# A nanobody against a dinitrogenase iron-molybdenum cofactor biosynthesis domain

The binder covers a helix and its flanking loops toward the C-terminal end of the target, a dinitrogenase iron-molybdenum cofactor biosynthesis domain-containing protein from Bacillota. All structures and outcomes here are computed, and none is measured.

Target: MNIAVAADGQNLNSEVSEQFNSCNYLLIVNMNNSNIIAIKNGDDLSEEKLANEVINYDCEAIITGKLNSTAFEILTAACVTRYFGVGYSVETALNLMEQQLLKYIKNPEGTDKCEGHHHKH

Starting nanobody: EVQLVESGGGLVQTGGSLRLSCTASGSSFSKMNLGWYRQVPGTQYELVAGIIYDGRTQYEDSVKGRFTISRDNAKNTLYLQMNSLKPEDTGMYYCAGGLPGARSLSWGQGTQVTVSS

Co-folded model of the target and the binder:
Amino acid sequence: MNIAVAADGQNLNSEVSEQFNSCNYLLIVNMNNSNIIAIKNGDDLSEEKLANEVINYDCEAIITGKLNSTAFEILTAACVTRYFGVGYSVETALNLMEQQLLKYIKNPEGTDKCEGHHHKH
Amino acid sequence: EVQLVESGGGLVQTGGSLRLSCTASGSSFSKMNLGWYRQVPGTQYELVAGIIYDGRTQYEDSVKGRFTISRDNAKNTLYLQMNSLKPEDTGMYYCAGGLPGARSLSWGQGTQVTVSS
Repeated sequence: MNIAVAADGQNLNSEVSEQFNSCNYLLIVNMNNSNIIAIKNGDDLSEEKLANEVINYDCEAIITGKLNSTAFEILTAACVTRYFGVGYSVETALNLMEQQLLKYIKNPEGTDKCEGHHHKH
Repeated sequence: EVQLVESGGGLVQTGGSLRLSCTASGSSFSKMNLGWYRQVPGTQYELVAGIIYDGRTQYEDSVKGRFTISRDNAKNTLYLQMNSLKPEDTGMYYCAGGLPGARSLSWGQGTQVTVSS
């Protein structure tokens, strides 16, 4: 099972990035063997390309900060569950996701109070 | 093993308030990550509010500003103060908890909250 994390660094002690499109790294974490692939977010990667990397690695979920409408739509169409993890290290966010203690990102651009969009996997 | 028991549910009018309580057995309560969850029949559970072992909190967007999660470690009790209740808040409310690093949670039996229009 692969989980993507938008992060400010390459390791488990790194902080979850406040925004998906400006993360320093996209981490692909295999939850079965603890392997981590770190994808550097460089000038040649668009928000669309970052979202497609999550899909290319067969991630079941992503933990991130603010998620703009483009990435939100790509990930939703691919059935990638989206969790809001700002304020936590990668390691803490992954444990909270497993304990069902992270909130979902239900709307593009992280807006609060968007009624009628209560979709769950 | 921790046992969790919810109370404080009931019927209330729109705009009203309720306070849910969840009492835990055992000495590990102060070290646990804890949450309140709700289920409307025919839907999945959703996290309403969480409080982790170091006191940080998280709220589902639709309840932010209306609900407050808190814990009293001396009483082994988790609370959910629910203000400005709406009919869409109706559901079965559960508390759940686990130690940091644990994969599974211990769950309570649930308490019904019904908000009439």

Numbering is sequential along each chain, with no antibody scheme applied. At the start, CDR2 lies against target Tyr88 and Leu96, CDR3 meets the helix at Asn95, Glu98 and Gln99, and the framework reaches the loop from Gln100 to Lys106. Each round mutates the parent sequence, the best nanobody so far.

## 1. L34F + Q58I + P100A

With L34F + Q58I + P100A, predicted association is favored over the parent sequence. Binder Gln58 packs on target Leu102 and hydrogen-bonds to the Lys103 backbone, whereas Ile58 rests against Lys103, whose long aliphatic stem may suit a nonpolar neighbor. Binder positions 34 and 100 only graze the target, before and after. All three mutations carry forward, sharing the credit.

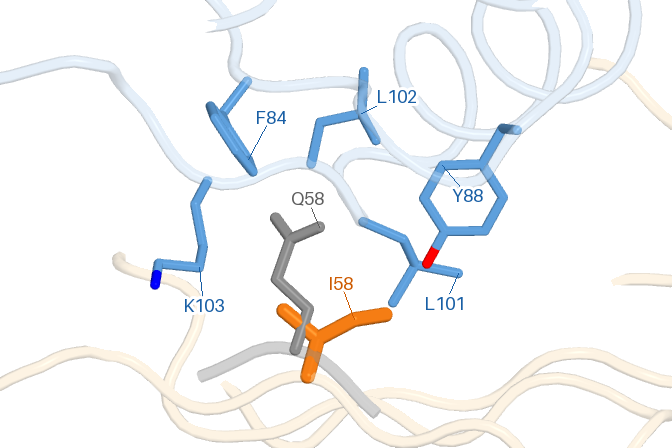
Q58I near target Leu101, Leu102 and Lys103, with the old side chain gray, the new one orange and target residues blue. Each close-up shows one of several predicted models, with close polar atoms joined by dashes; a bond that most other predictions lack is treated as absent in the text.

## 2. Y59P

Y59P versus the parent sequence: predicted worse. Neither side chain does more than brush target Lys103, but neighboring binder Ile58 moves from Lys103 to target Leu101. Proline may distort the strand that positions it.

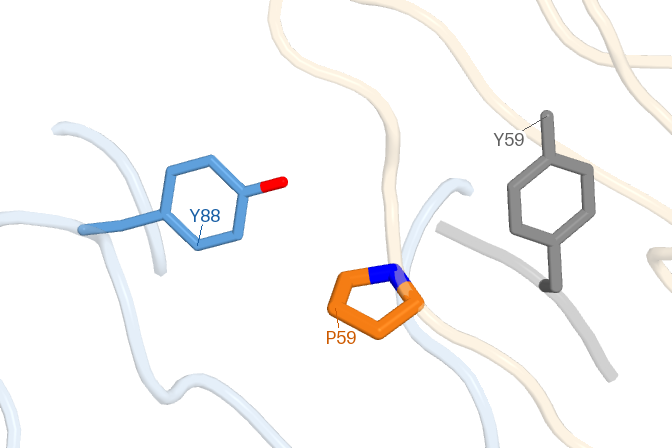
Y59P near target Tyr88, with the binders superposed.

## 3. K31S + A102S + L105R

K31S + A102S + L105R produces predicted binding equivalent to that of the parent sequence, which stays. Binder position 31 makes no lasting contact either way, and Ser102 keeps alanine's backbone hydrogen bonds to target Asn95 and Gln99. Binder Arg105 packs on Gln99 as leucine does and adds a bond to its backbone, without evident benefit.

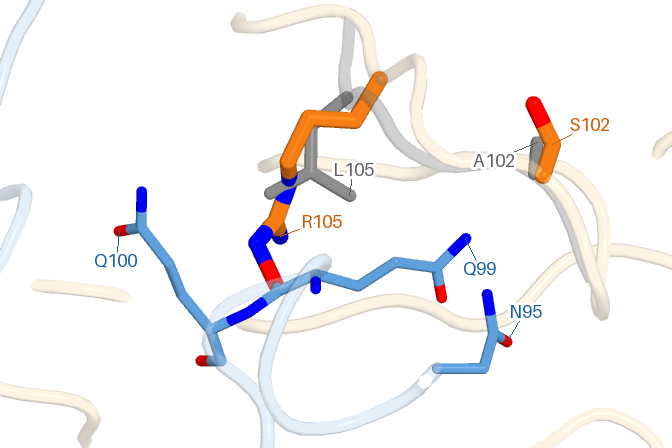
A102S + L105R beside target Asn95, Gln99 and Gln100.

## 4. G101Y + R103H + L105Q

With G101Y + R103H + L105Q, modelled association is disfavored relative to the parent sequence. Binder Tyr101 adds a hydrogen bond to target Thr92 and packing on Asn95, while Gln105 adds bonds to target Gln99 and Gln100. However, binder Arg103's salt bridge and packing with target Glu98 give way to a histidine hydrogen bond, a loss that may outweigh those additions.

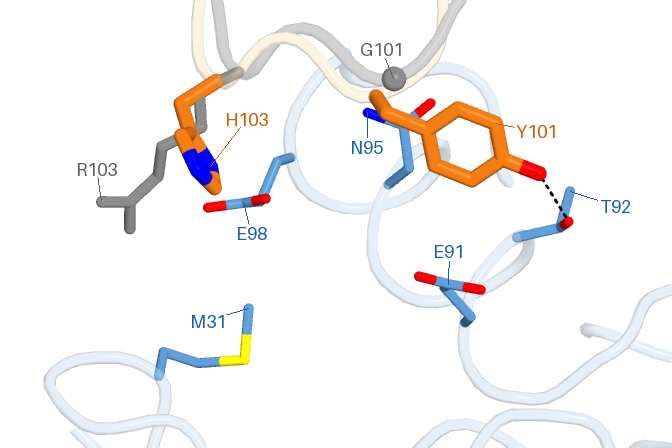
G101Y + R103H near target Thr92, Asn95 and Glu98.

## 5. S28T + L99P + G101L

S28T + L99P + G101L versus the parent sequence: predicted better, and all three are kept. Binder position 28 stays off the interface, Pro99 gives up a backbone bond to target Gln99, and Leu101 retains glycine's backbone bond to target Asn95.

The pose shifts. Binder Asn33 loses its bond to target Gln99 and binder Tyr37 releases Gln100, which now bonds to the backbones of framework Tyr45 and Leu47. Proline and leucine both restrict the backbone more than the residues they replace, so a stiffer CDR3 may favor this seating.

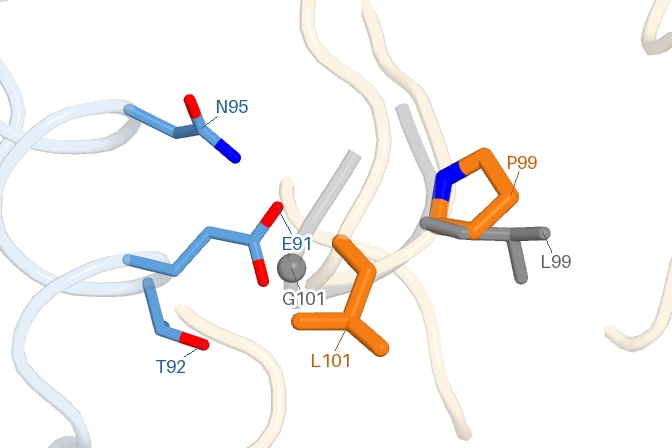
L99P + G101L near target Glu91, Thr92 and Asn95, with the binders superposed.

## 6. L101G + A102S + L105H

L101G + A102S + L105H produces looser predicted binding than the parent sequence. Binder Ser102 and His105 add hydrogen bonds to target Asn95 and the Gln99 backbone, respectively. Yet the pose shifts back, with target Gln100 returning from framework Tyr45 and Leu47 to Tyr37. Since Pro99 remains, binder Leu101 may help hold the newer seating, though it is not tested alone.

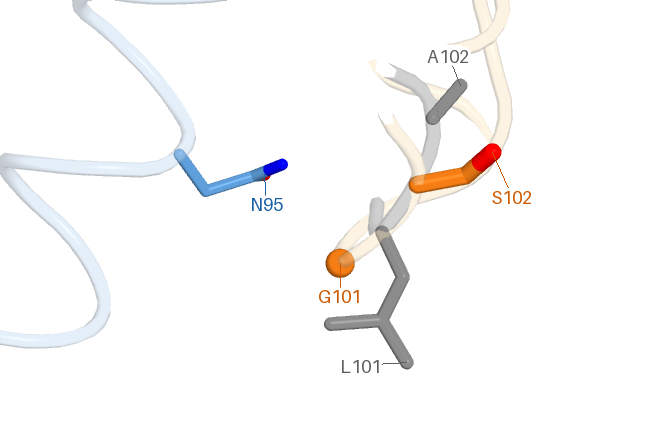
L101G + A102S beside target Asn95, with the binders superposed.

## 7. G50P + D54G + R103G

With G50P + D54G + R103G, predicted association is strongly disfavored relative to the parent sequence, and no reliable pose emerges. In the parent, binder Asp54 hydrogen-bonds to and packs on target Tyr88, which a glycine side chain cannot do. Binder Gly50 skims target Leu101, and Arg103 by now only grazes the helix. Losing the Tyr88 contact or forcing proline into CDR2 could each be responsible.

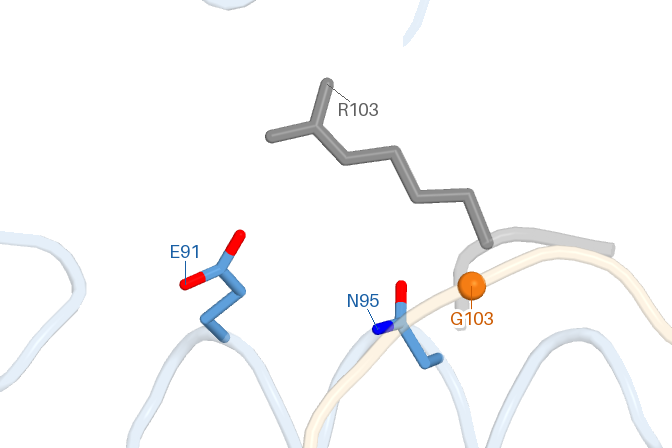
R103G near target Glu91 and Asn95, overlaid on the parent's pose.

## 8. I52R + L101F + R103S

I52R + L101F + R103S versus the parent sequence: predicted far worse, with the binder's placement uncertain. Binder Ile52 normally nestles among target Tyr88, Leu96 and Leu101, a hydrophobic patch likely to resist a charged arginine. The bulkier Phe101 and the loss of Arg103's slight helix contact may also contribute.

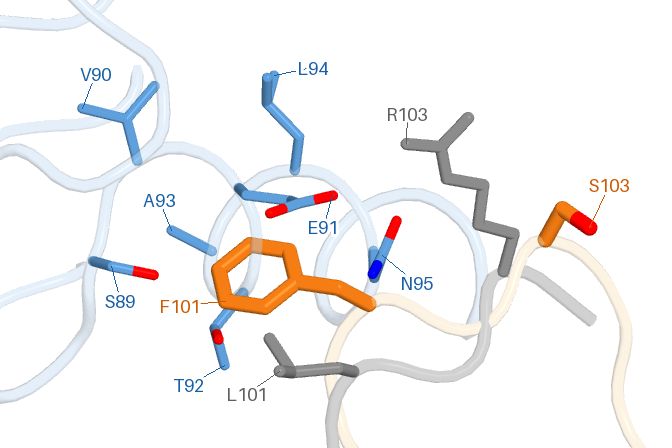
L101F + R103S near target Glu91, Thr92 and Asn95, overlaid on the parent's pose.

## 9. Y53F + D54K + R56S

Y53F + D54K + R56S produces much looser predicted binding than the parent sequence and no dependable model of the complex. All three original binder residues pack on target Tyr88. Asp54 and Arg56 also hydrogen-bond to it, and Arg56 reaches the target's Val86 backbone. Reversing one charge and shortening the arginine probably dismantles this network.

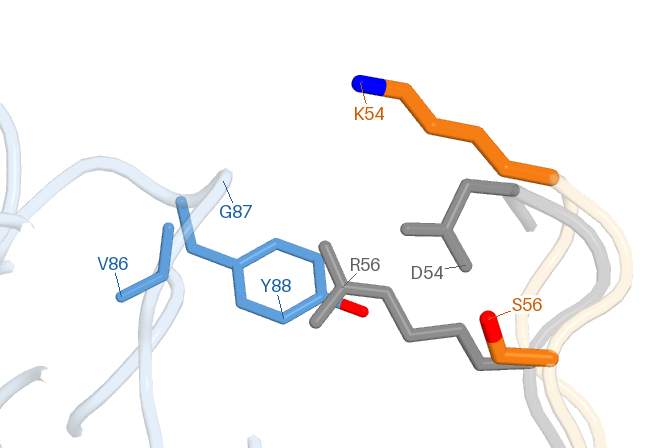
D54K + R56S beside target Val86, Gly87 and Tyr88, overlaid on the parent's pose.

## 10. N33S

With N33S, predicted association is favored over the parent sequence, and the mutation carries forward. Binder Asn33, without its Gln99 bond since round 5, only grazes target Leu96, Gln99 and Leu101. The smaller serine skims just the leucines and may let the loops settle. Binder Tyr53 gains packing on target Thr92, and Ala100 forms a backbone bond to target Asn95, while Ala102 loses its bond to target Gln99.

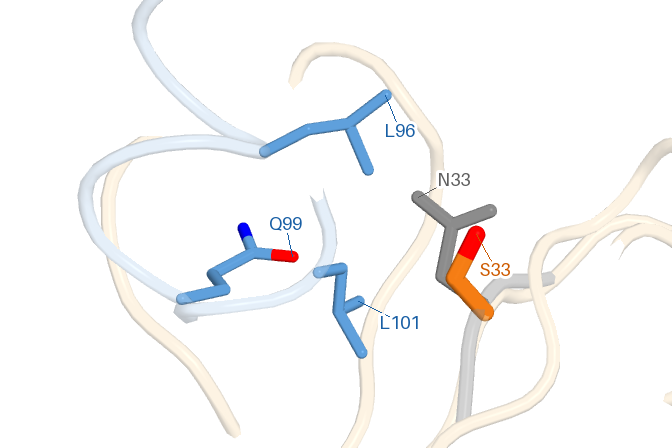
N33S beside target Leu96, Gln99 and Leu101.

## 11. F34L + I58Q + A100P

F34L + I58Q + A100P versus the parent sequence: predicted far worse, with no convincing pose. This undoes round 1 in a changed background. Binder Ile58 now packs along target Leu101, Leu102 and Lys103, where polar glutamine may fit poorly. Proline at binder position 100 has no backbone NH and may disrupt the bond to target Asn95. Binder Phe34 has little direct contact to lose.

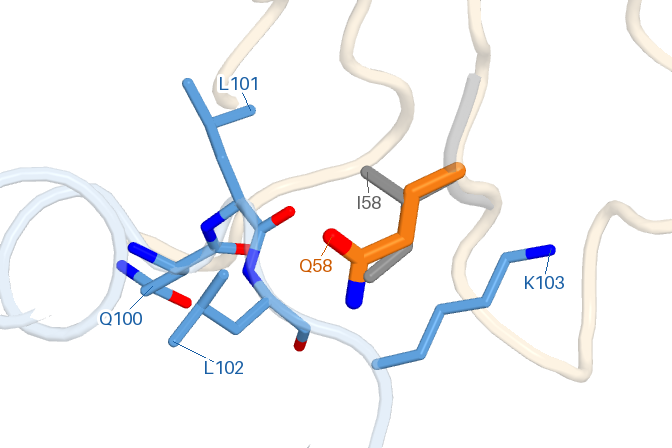
I58Q near target Leu101, Leu102 and Lys103, overlaid on the parent's pose.

## 12. F34L + A100P + L101G

F34L + A100P + L101G produces looser predicted binding than the parent sequence. Binder Pro100 loses the bond to target Asn95, and Gly101 loses the packing that leucine now makes on target Glu91. Position 34 remains peripheral. A pose survives despite two mutations shared with round 11, which points to I58Q in that larger drop.

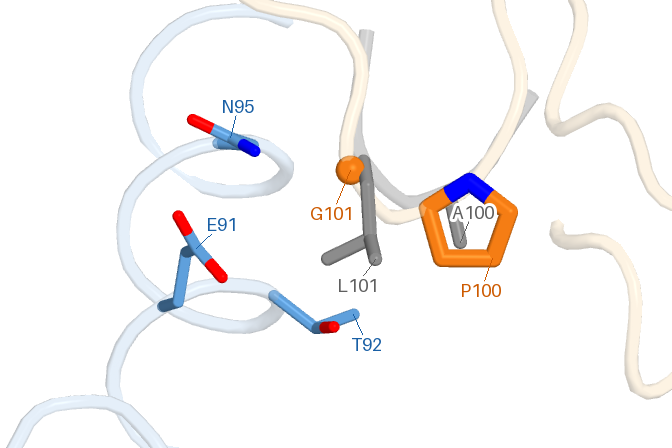
A100P + L101G near target Glu91, Thr92 and Asn95.

## 13. I58Q + G98A + A102G

With I58Q + G98A + A102G, modelled association is strongly disfavored relative to the parent sequence, and the pose is unresolved. Binder Gly98 and Ala102 have little or no target contact, so replacing Ile58 against the target's Leu101 to Lys103 stretch is again the likeliest cause. A change in CDR3 shape remains possible.

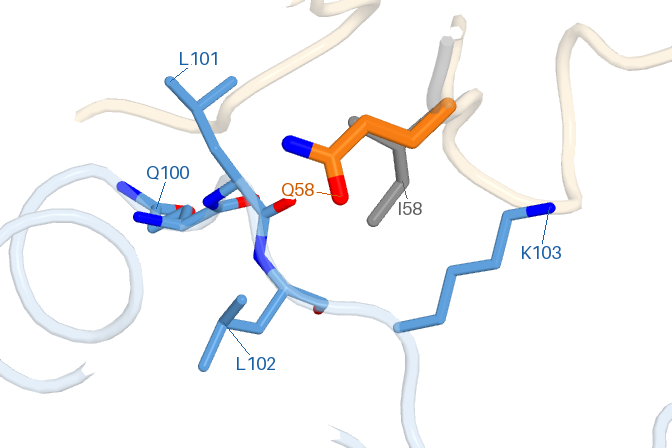
I58Q beside target Gln100 through Lys103, overlaid on the parent's pose.

## 14. D54F + I58V + A100K

D54F + I58V + A100K versus the parent sequence: predicted far worse, without a trustworthy pose. Binder Phe54 cannot reproduce aspartate's hydrogen bond to target Tyr88, Val58 offers less reach toward target Leu101 and Leu102, and Lys100 brings bulk and charge near target Asn95. Their effects cannot be separated.

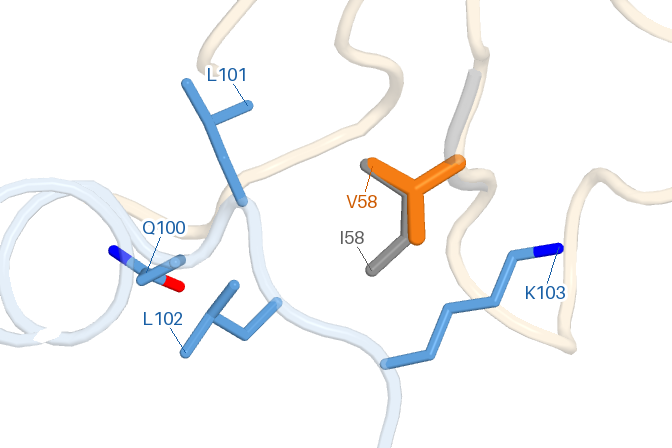
I58V near target Leu101, Leu102 and Lys103, overlaid on the parent's pose.

## 15. G50T

G50T produces much looser predicted binding than the parent sequence, and the binder no longer docks reliably. Binder Gly50 makes only glancing contact with target Leu101. Together with the proline variant in round 7, this suggests that there is no room for a larger residue, or that CDR2 needs glycine's backbone freedom.

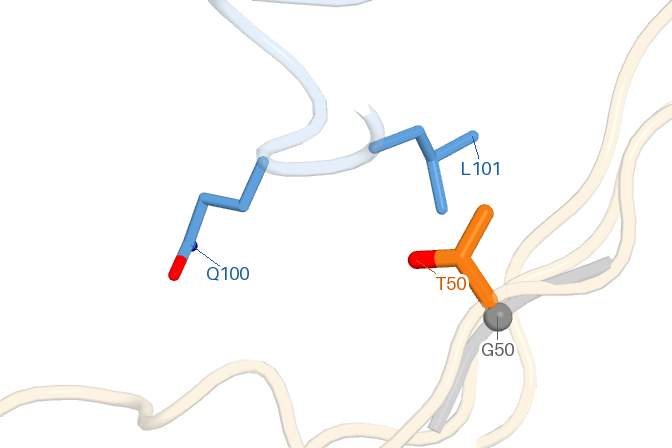
G50T beside target Gln100 and Leu101, overlaid on the parent's pose.

## 16. Y53D

With Y53D, predicted association is strongly disfavored relative to the parent sequence, and no clear pose is found. Binder Tyr53 packs on target Tyr88 and Thr92, and a short, charged aspartate probably cannot replace that broad surface. Phenylalanine appears only alongside other mutations, so whether the ring alone suffices is open.

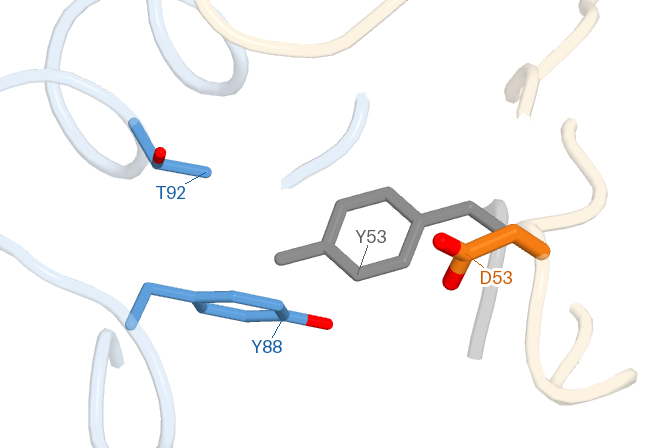
Y53D beside target Tyr88 and Thr92, overlaid on the parent's pose.

## The resulting design

The best design comes from round 10 and carries S28T + N33S + L34F + Q58I + L99P + P100A + G101L. It is predicted to bind far better than the starting nanobody, with a confidently modelled interface.

Final nanobody: EVQLVESGGGLVQTGGSLRLSCTASGSTFSKMSFGWYRQVPGTQYELVAGIIYDGRTIYEDSVKGRFTISRDNAKNTLYLQMNSLKPEDTGMYYCAGGPALARSLSWGQGTQVTVSS

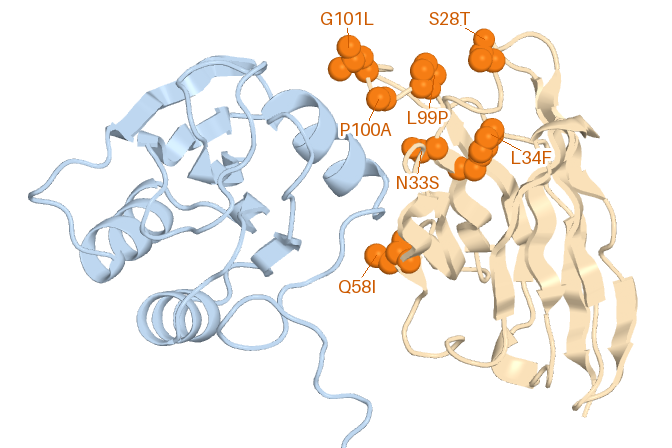
The final complex, with the target pale blue, the binder pale orange and side chains that differ from the start as orange spheres.

## What this target wants

The predictions favor a CDR2 that surrounds target Tyr88, with hydrophobic Ile52, aromatic Tyr53, and hydrogen bonds from Asp54 and Arg56. They also favor nonpolar Ile58 along target Leu101 to Lys103, glycine at binder position 50 and a small serine at 33.

In CDR3, the preferred combination is Pro99, Ala100 bonding through its backbone to target Asn95, and Leu101 against target Glu91. The framework holds target Gln100 through the Tyr45 and Leu47 backbones, and binder Asp61 pairs with target Lys106.

The clearest changes to avoid, each tested alone, are threonine at binder position 50, aspartate at 53 and proline at 59. Evidence from combined mutations also argues against charge at 52, glutamine at 58 and replacing Asp54. Extra hydrogen bonds from binder position 105 bring no predicted gain in any combination tried.